# Mutations in a minibinder against a Cytophagales cupin protein

The target was a cupin type-2 domain-containing protein from Cytophagales, and the sequence used may represent a single domain. Its site was a largely hydrophobic patch of helices and adjoining loops. All structures and effects on binding were predicted by computation rather than measured.

Target sequence: MHTNNTLPRRFYNPVQKDYVTFLETSGESGGKRTHGLLEVAPGGQVNPHYHNTFSETFIVRSGTLRLQLGHSKLVLRAGEKAIVPTNTRHAWSNISKETLVCDVILEPGNRGFEKALQAGYGLATDGLMRPNGMPKSIWHLALLVELSETKIAGGISLMNGLFGLMAKIARKLGKHKDLEKYYQLY

Starting binder: SETVERYVEFDGNVATITQITTTTDDDGEETKTIIVIVSLPDGDWKMKIYHIDADGNVEVIEI

Backbone model:
Amino acid sequence: MHTNNTLPRRFYNPVQKDYVTFLETSGESGGKRTHGLLEVAPGGQVNPHYHNTFSETFIVRSGTLRLQLGHSKLVLRAGEKAIVPTNTRHAWSNISKETLVCDVILEPGNRGFEKALQAGYGLATDGLMRPNGMPKSIWHLALLVELSETKIAGGISLMNGLFGLMAKIARKLGKHKDLEKYYQLY
Amino acid sequence: SETVERYVEFDGNVATITQITTTTDDDGEETKTIIVIVSLPDGDWKMKIYHIDADGNVEVIEI
């Protein structure tokens, strides 16, 4: 399903070295799914995390996806897929020399995640991301973590409760307003 | 058992955010994990994580 091509649906992240194109939003699917297409240059990656409110399906169209799924490491090639259930630690990367193109489907759809991608990609484009993929503002980091319903896995997982408090403070400081300009998909 | 304490302090436009997690085992021995975040103006920040074992030995991780 596609909408009018005059709306911005494709966003670039120069830090992650990828594009996301929103093929179907949560609103368009009646809450059933969020469907994005990722185009990931060599070296693109995300850090380990998990979500407790939706699952993610990765379907590789071309190239090679390295997916850490729980304790397993998977390598997916064209035509292959994997499902990341809720509450399942995962990370992905493109360690090959070719562009990775894959579908990512969230079930159920998640409007907060859609906003977080737009804001995160917008911050990156505006030079407001650290090279490690974290916003230069700790307040923006907390807001994005909350919006995307993301839990951090690994050595800093103790911070998940702290992010909730920090997001509340960030809103009181008006830092959420910095992100509103990036929500162009609606 | 586990307790969590959180503190936020502002000194002008610099914020210091501290979380202290204390874990006490069945024998009453305590370990602590202390997360300190310093948020600077214009969006720079630093984080240190201190792990203190029951003997008082400290390991530090910087992010």
């Amino acid at each position: 399903m596609h909408t009018n091509n005059t709306l911005p649906r494709r966003f670039y992240n120069p830090v992650q070295k990828d594009y996301v194109t929103f093929l179907e939003t949560s609103g368009e699917s009646g809450g059933k799914r969020t469907h994005g297409l990722l185009e990931v240059a060599p070296g693109g990656q995300v850090n380990p995390h998990y979500h407790n409110t939706f699952s993610e399906t990765f379907i590789v169209r071309s190239g090679t996806l390295r997916l850490q799924l729980g304790h397993s490491k998977l390598v997916l090639r064209a035509g292959e897929k994997a499902i990341v259930p809720t509450n399942t630690r995962h990370a992905w990367s493109n360690i090959s020399k070719e562009t990775l193109v894959c579908d990512v489907i969230l079930e159920p759809g998640n409007r907060g995640f859609e906003k977080a991608l737009q804001a995160g990609y917008g911050l990156a484009t505006d030079g407001l991301m650290r090279p490690n993929g974290m916003p230069k503002s700790i307040w923006h980091l907390a807001l994005l973590v909350e919006l995307s319903e993301t839990k951090i896995a690994g050595g800093i997982s103790l911070m998940n409760g702290l992010f909730g408090l920090m997001a509340k403070i960030a809103r009181k400081l008006g830092k959420h307003k910095d992100l509103e300009k990036y929500y162009q998909l609606y | 058992s586990e307790t969590v304490e959180r503190y936020v302090e502002f000194d002008g436009n610099v914020a210091t955010i501290t979380q202290i997690t204390t874990t006490t085992d069945d024998d009453g021995e305590e370990t602590k994990t202390i997360i300190v975040i310093v948020s600077l103006p214009d969006g720079d920040w630093k984080m240190k994580i201190y792990h203190i074992d029951a003997d008082g030995n400290v390991e530090v991780i910087e992010i």

The 63-residue binder faced the site with four β-strands. Below, residues numbered up to 63 belong to the binder and those above 100 to the target. Each variant was built on, and compared with, the best design so far, termed the incumbent.

## R to F at position 6, F to I at position 10

On strand 1, R6 lay against G161, L162 and L165, while F10 grazed I169 and L173. The variant ranked worse. F6 kept both leucine contacts but left G161, and I10 made no steady contact. Reduced coverage of this helix may have been the cost, and the starting design was retained.

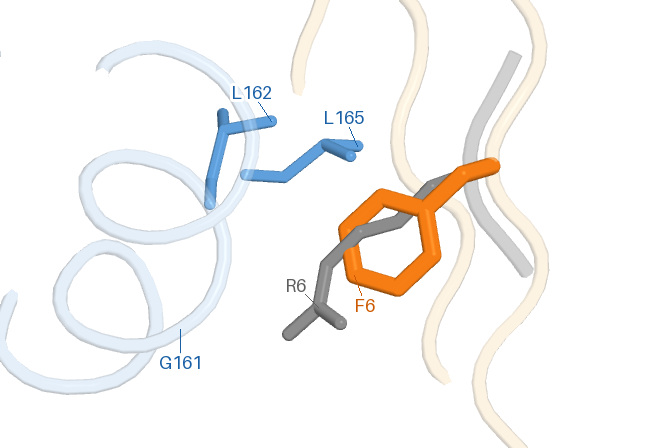
R to F at position 6 beside target G161, L162 and L165, with the old side chain gray, the new one orange and target residues blue. In every panel, a dashed line is a polar contact in that particular model; some don't hold up in repeat predictions, and the text doesn't count them.

## R to K at position 6, G to W at position 43

R6 rested on G161, L162 and L165, and the loop residue G43 shared a backbone hydrogen bond with S137. Predicted affinity rose, and this variant became the incumbent. K6 hydrogen-bonded to the G161 backbone while keeping both leucines. W43 covered L128, K136, S137 and H140, surface that glycine had no side chain to fill. Either gain could explain the result.

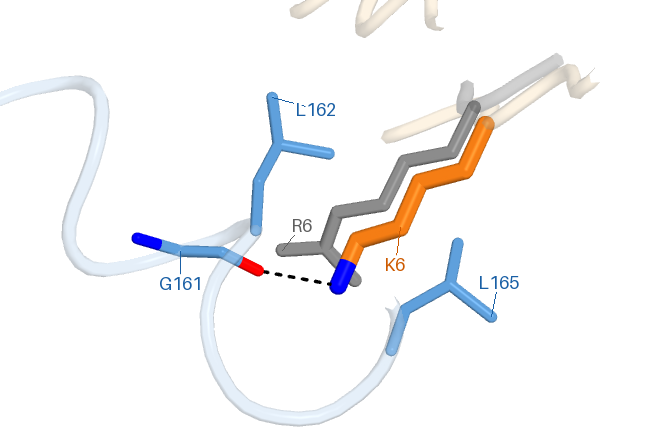
R to K at position 6, with target G161, L162 and L165.

## I to W at position 35, I to A at position 63

I35 on strand 3 touched L158 and L162, and the terminal I63 touched I156. The predicted effect was strongly negative. W35 met I156 and M159 instead, A63 had no stable contact, and W45 lost M134. The bulky indole may have disturbed the fit, while alanine was probably too short for I156.

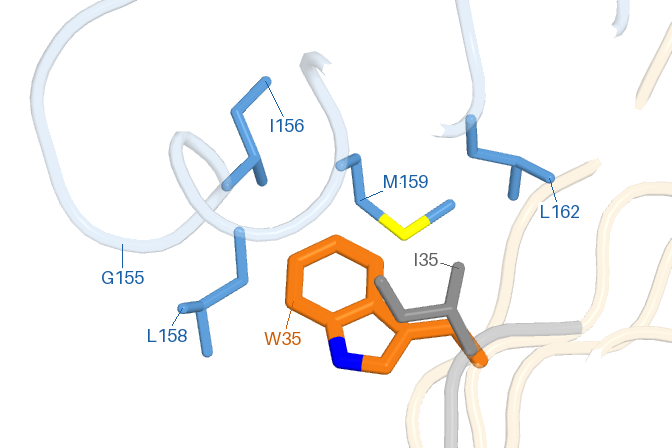
I to W at position 35, with target G155, I156, L158, M159 and L162.

## V to L at position 8, S to G at position 39

V8 on strand 1 contacted I169, and S39 on strand 3 brushed I138 and W139. The variant ranked far worse and could not be placed reliably on the target. No contacts were therefore available to explain the loss, although both mutations introduced residues that generally favor β-strands less.

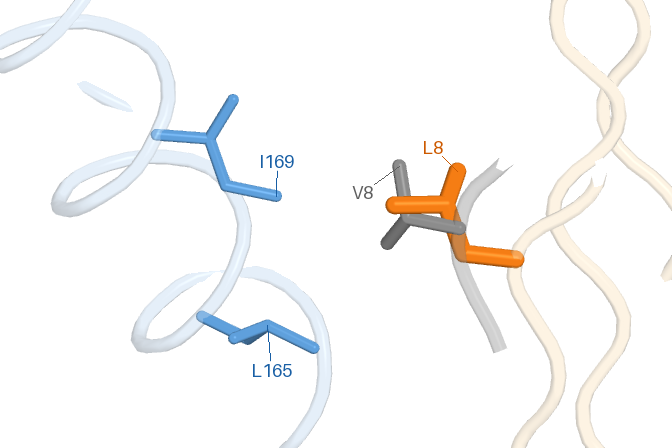
V to L at position 8, with target L165 and I169.

## K to L at position 6, Q to F at position 19

K6 bonded to the G161 backbone and lay on L162 and L165; Q19 on strand 2 touched L162. Predicted affinity fell sharply. L6 kept only L165, and F19 still reached only L162. Nearby, V8 lost I169, A15 lost W139 and I17 lost L162. The greater hydrophobicity apparently came with poorer seating of the sheet and no way to replace the hydrogen bond.

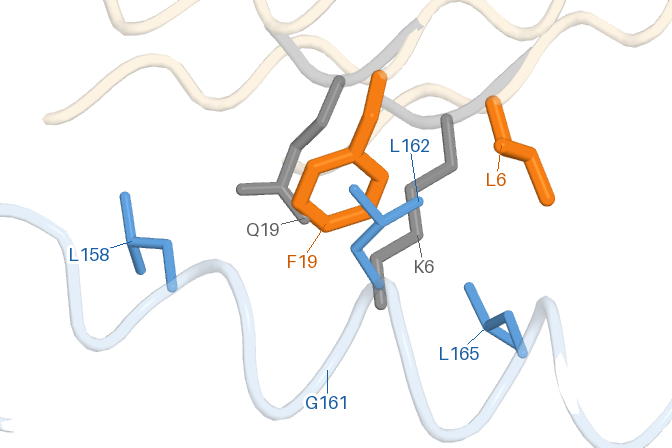
K to L at position 6 and Q to F at position 19, with target L158, G161, L162 and L165.

## I to G at position 37, S to N at position 39

On strand 3, I37 sat against I138 and M166, and S39 lightly touched I138 and W139. This pair was predicted to be highly deleterious, and the binding mode became uncertain. Glycine could have left a hydrophobic cavity and loosened the strand, though asparagine may also have contributed.

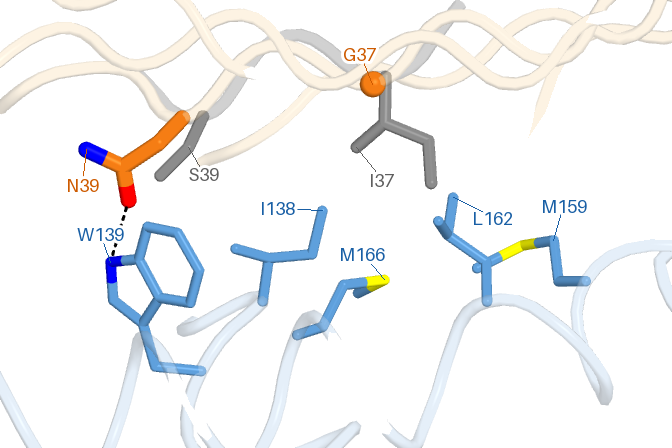
I to G at position 37 and S to N at position 39, with target I138, W139, M159, L162 and M166.

## I to F at position 17, W to Y at position 45

I17 on strand 2 contacted W139, L162 and M166. W45 on strand 4 lay among R130, M134, S137, I138 and L141, with hydrogen bonds involving its own backbone to R130 and the target's backbone at P135. The variant was far inferior by the score, with no dependable model of the complex. Two well-packed side chains had changed shape together, so the cause remained unresolved.

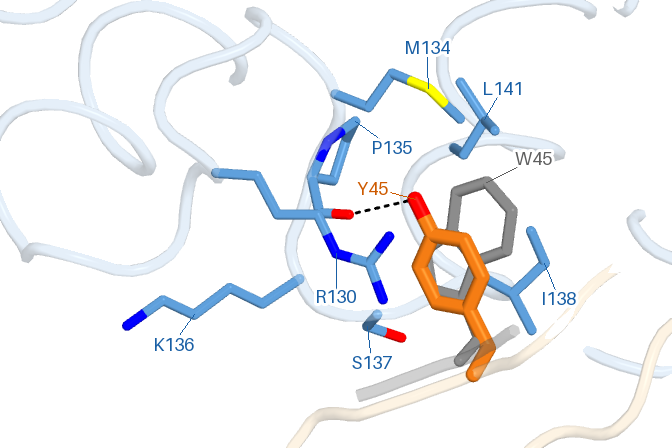
W to Y at position 45, with target R130, M134, P135, K136, S137, I138 and L141.

## W to D at position 43, W to Y at position 45

W43 covered L128, K136, S137 and H140, and W45 filled the adjacent pocket. A large drop in affinity was predicted. D43 touched only S137. Y45 preserved both hydrogen bonds and gained K136 but lost L141, while D44 lost its backbone bond to K136. The two smaller, more polar side chains probably buried too little surface.

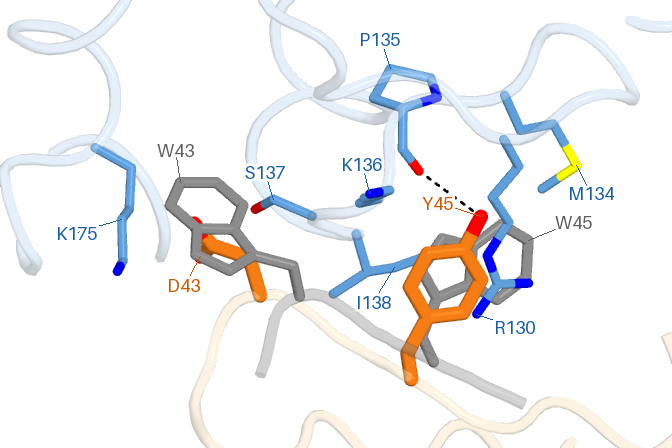
W to D at position 43 and W to Y at position 45, with target R130, M134, P135, K136, S137, I138 and K175.

## K to M at position 6, I to R at position 17

K6 supplied the hydrogen bond to G161, and I17 nestled among W139, L162 and M166. The predicted effect was severely negative, and no reliable placement emerged. Arginine would have brought a charge into nonpolar surroundings, and methionine could not donate the lysine's hydrogen bond. Both were plausible causes.

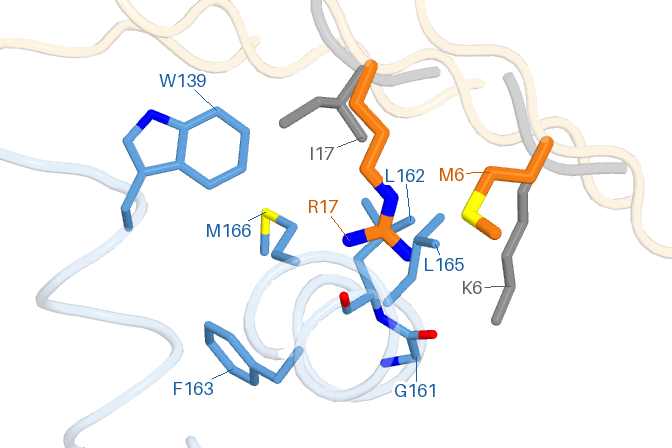
K to M at position 6 and I to R at position 17, laid onto the earlier design's pose, with target W139, G161, L162, F163, L165 and M166.

## I to F at position 17, W to D at position 43

I17 touched W139, L162 and M166, while W43 spanned L128, K136, S137 and H140. The combination ranked much worse. F17 retained all three partners and added I169, whereas D43 reached only K136. Aspartate had now accompanied two large losses, suggesting that position 43 needed a broad side chain, although neither variant isolated it.

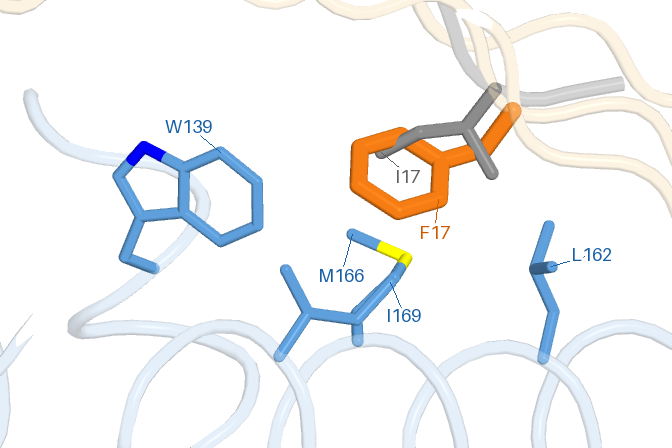
I to F at position 17, with target W139, L162, M166 and I169.

## A to L at position 15, W to I at position 45

A15 on strand 2 rested on W139, and W45 occupied the pocket between R130 and L141. Predicted affinity fell steeply, and the binder's position was left in doubt. Leucine may have crowded W139, while isoleucine lacked both the flat ring and the side-chain hydrogen-bond donor of tryptophan.

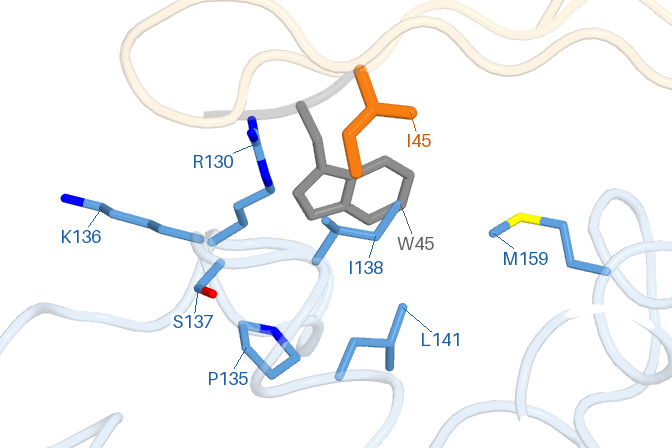
W to I at position 45, with target R130, P135, K136, S137, I138, L141 and M159.

## K to E at position 6, I to L at position 63

K6 engaged G161, L162 and L165, and I63 touched I156. The variant was inferior by the score. E6 kept the leucine contacts and L63 kept I156, but the bond to G161 disappeared. A carboxylate cannot donate a hydrogen bond to a backbone carbonyl, which may account for the decline.

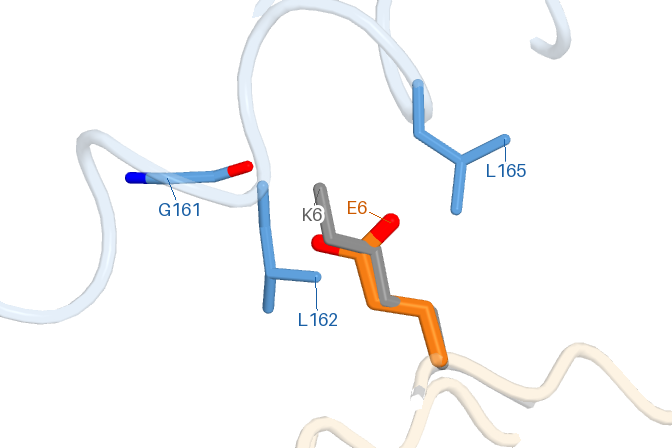
K to E at position 6, with target G161, L162 and L165.

## I to M at position 17, I to V at position 63

I17 lay against W139, L162 and M166, and I63 against I156. The mutations were predicted to be beneficial, and both were carried forward. M17 kept W139 and M166 but left L162, V63 kept I156, and K6 lost L165. Meanwhile, I35 and I37 gained M159, and Q19 gained G161. Flexible methionine may have let neighboring residues settle closer, though its effect was not separated from that of valine.

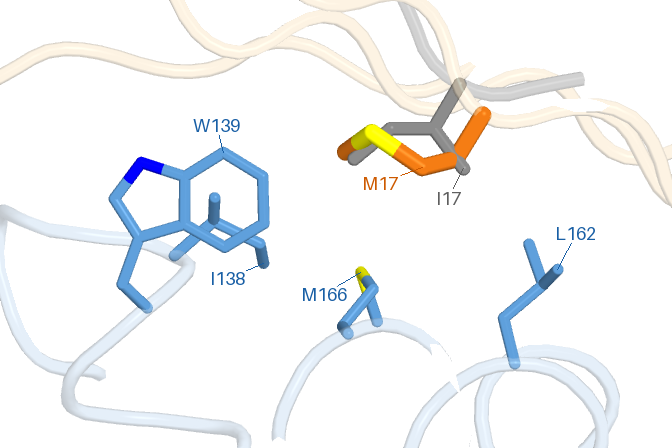
I to M at position 17, with target I138, W139, L162 and M166.

## K to Y at position 6, Q to M at position 19

K6 bonded to the G161 backbone, Q19 touched G161, and both contacted L162. The predicted effect was negative. Y6 lay on G161, L162 and L165 without the hydrogen bond, and M19 touched L158 and L162. I35 lost L158, and I37 and W45 lost M159. Added packing at the edge seemingly did not offset these losses.

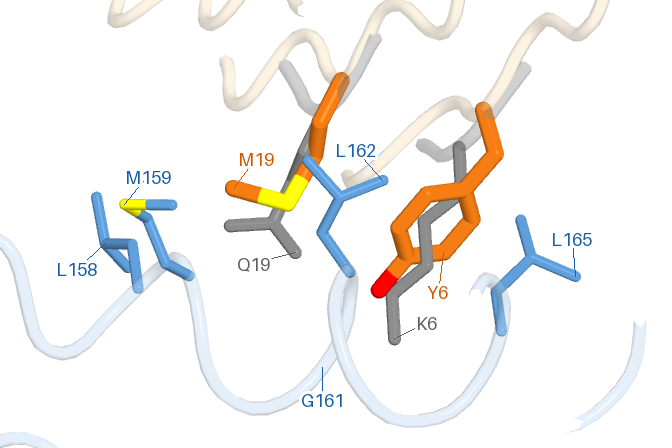
K to Y at position 6 and Q to M at position 19, with target L158, M159, G161, L162 and L165.

## N to D at position 13, I to L at position 35

The loop residue N13 had no steady target contact, while I35 touched L158 and M159. Predicted affinity rose, making this variant the new incumbent. L35 added L162, and Q19 regained a hydrogen bond to the L158 backbone, although T33 lost L158. Leucine's branching may have suited this surface better. D13 made no steady contact either, but an indirect contribution remained possible.

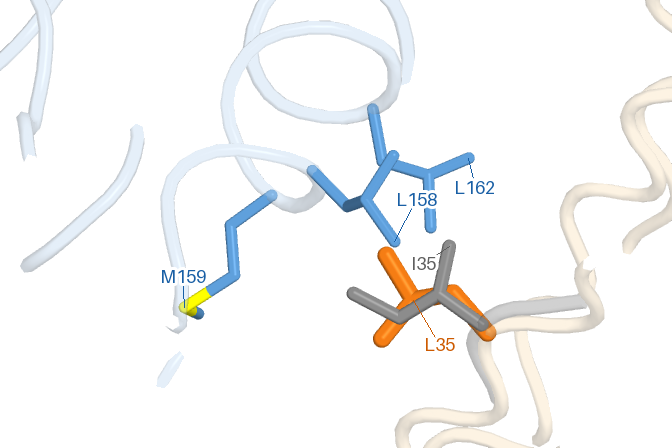
I to L at position 35, with target L158, M159 and L162.

## A to T at position 15, M to F at position 17

A15 and M17 both touched W139, and M17 also met M166. The pair was predicted to be neutral, so the incumbent stayed. T15 kept W139, and F17 extended to L162, L165 and I169, yet the wider packing brought no net gain. Phenylalanine was tolerated here, hinting that its earlier poor results arose from the accompanying mutations or the different background.

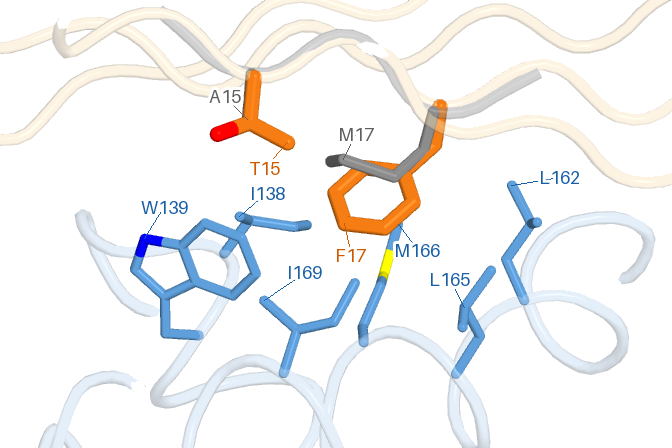
A to T at position 15 and M to F at position 17, with target I138, W139, L162, L165, M166 and I169.

## K to F at position 6, W to F at position 45

K6 bonded to G161 and touched L162, while W45 bonded to P135 in a pocket that now included M159. The variant ranked far worse and yielded no trustworthy complex. Phenylalanine could supply neither side-chain hydrogen bond, and its smaller ring may have underfilled the pocket.

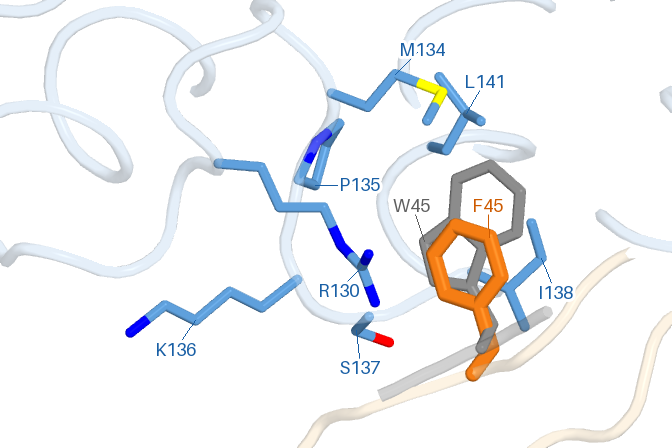
W to F at position 45, with target R130, M134, P135, K136, S137, I138 and L141.

## V to S at position 8, I to A at position 37

V8 contacted L165 and I169, and I37 contacted I138, M159, L162 and M166. Predicted affinity fell markedly. S8 only skimmed I169, and A37 barely reached I138 and M166. D44 also lost its backbone bond to K136, and W45 lost M159. The shortened side chains probably left gaps against the hydrophobic helices.

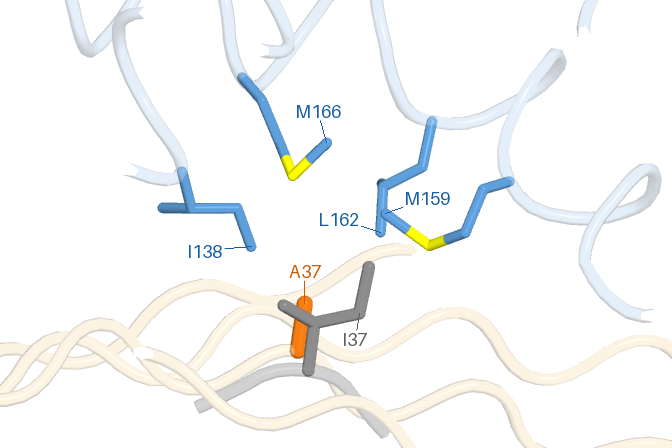
I to A at position 37, with target I138, M159, L162 and M166.

## The best design

The best design combined K6, D13, M17, L35, W43 and V63. It ranked far better than the start, and its interface was predicted with confidence.

Final binder: SETVEKYVEFDGDVATMTQITTTTDDDGEETKTILVIVSLPDWDWKMKIYHIDADGNVEVIEV

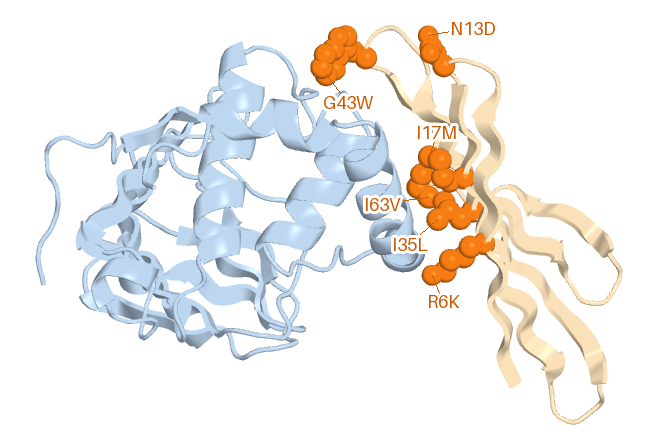
The final complex, with the target pale blue, the binder pale orange and side chains that differ from the start as orange spheres.

## What the predictions favored

Because mutations came in pairs, preferences at single positions were inferred. On the target's loop side, the predictions favored two tryptophans: W43 across L128, K136, S137 and H140, and W45 in the pocket beside I138 and L141, bonded to the P135 backbone. Between them, D44 formed a salt bridge with R130 and a backbone bond with K136.

Against the helices, they favored medium-sized nonpolar side chains: V8 on L165 and I169, M17 on W139 and M166, L35 on L158, M159 and L162, and I37 between I138 and M166. Position 15 accommodated a small residue beside W139, and V63 sufficed to reach I156. At the rim, polar side chains were preferred, with K6 bonding to the G161 backbone, Q19 to the L158 backbone and S39 to W139.

The predictions disfavored variants that replaced either tryptophan, shortened position 37, or put arginine at 17 or tryptophan at 35. Exchanging K6 or Q19 for hydrophobic residues also accompanied lower predicted affinity, and additional contacts alone did not ensure a better rank.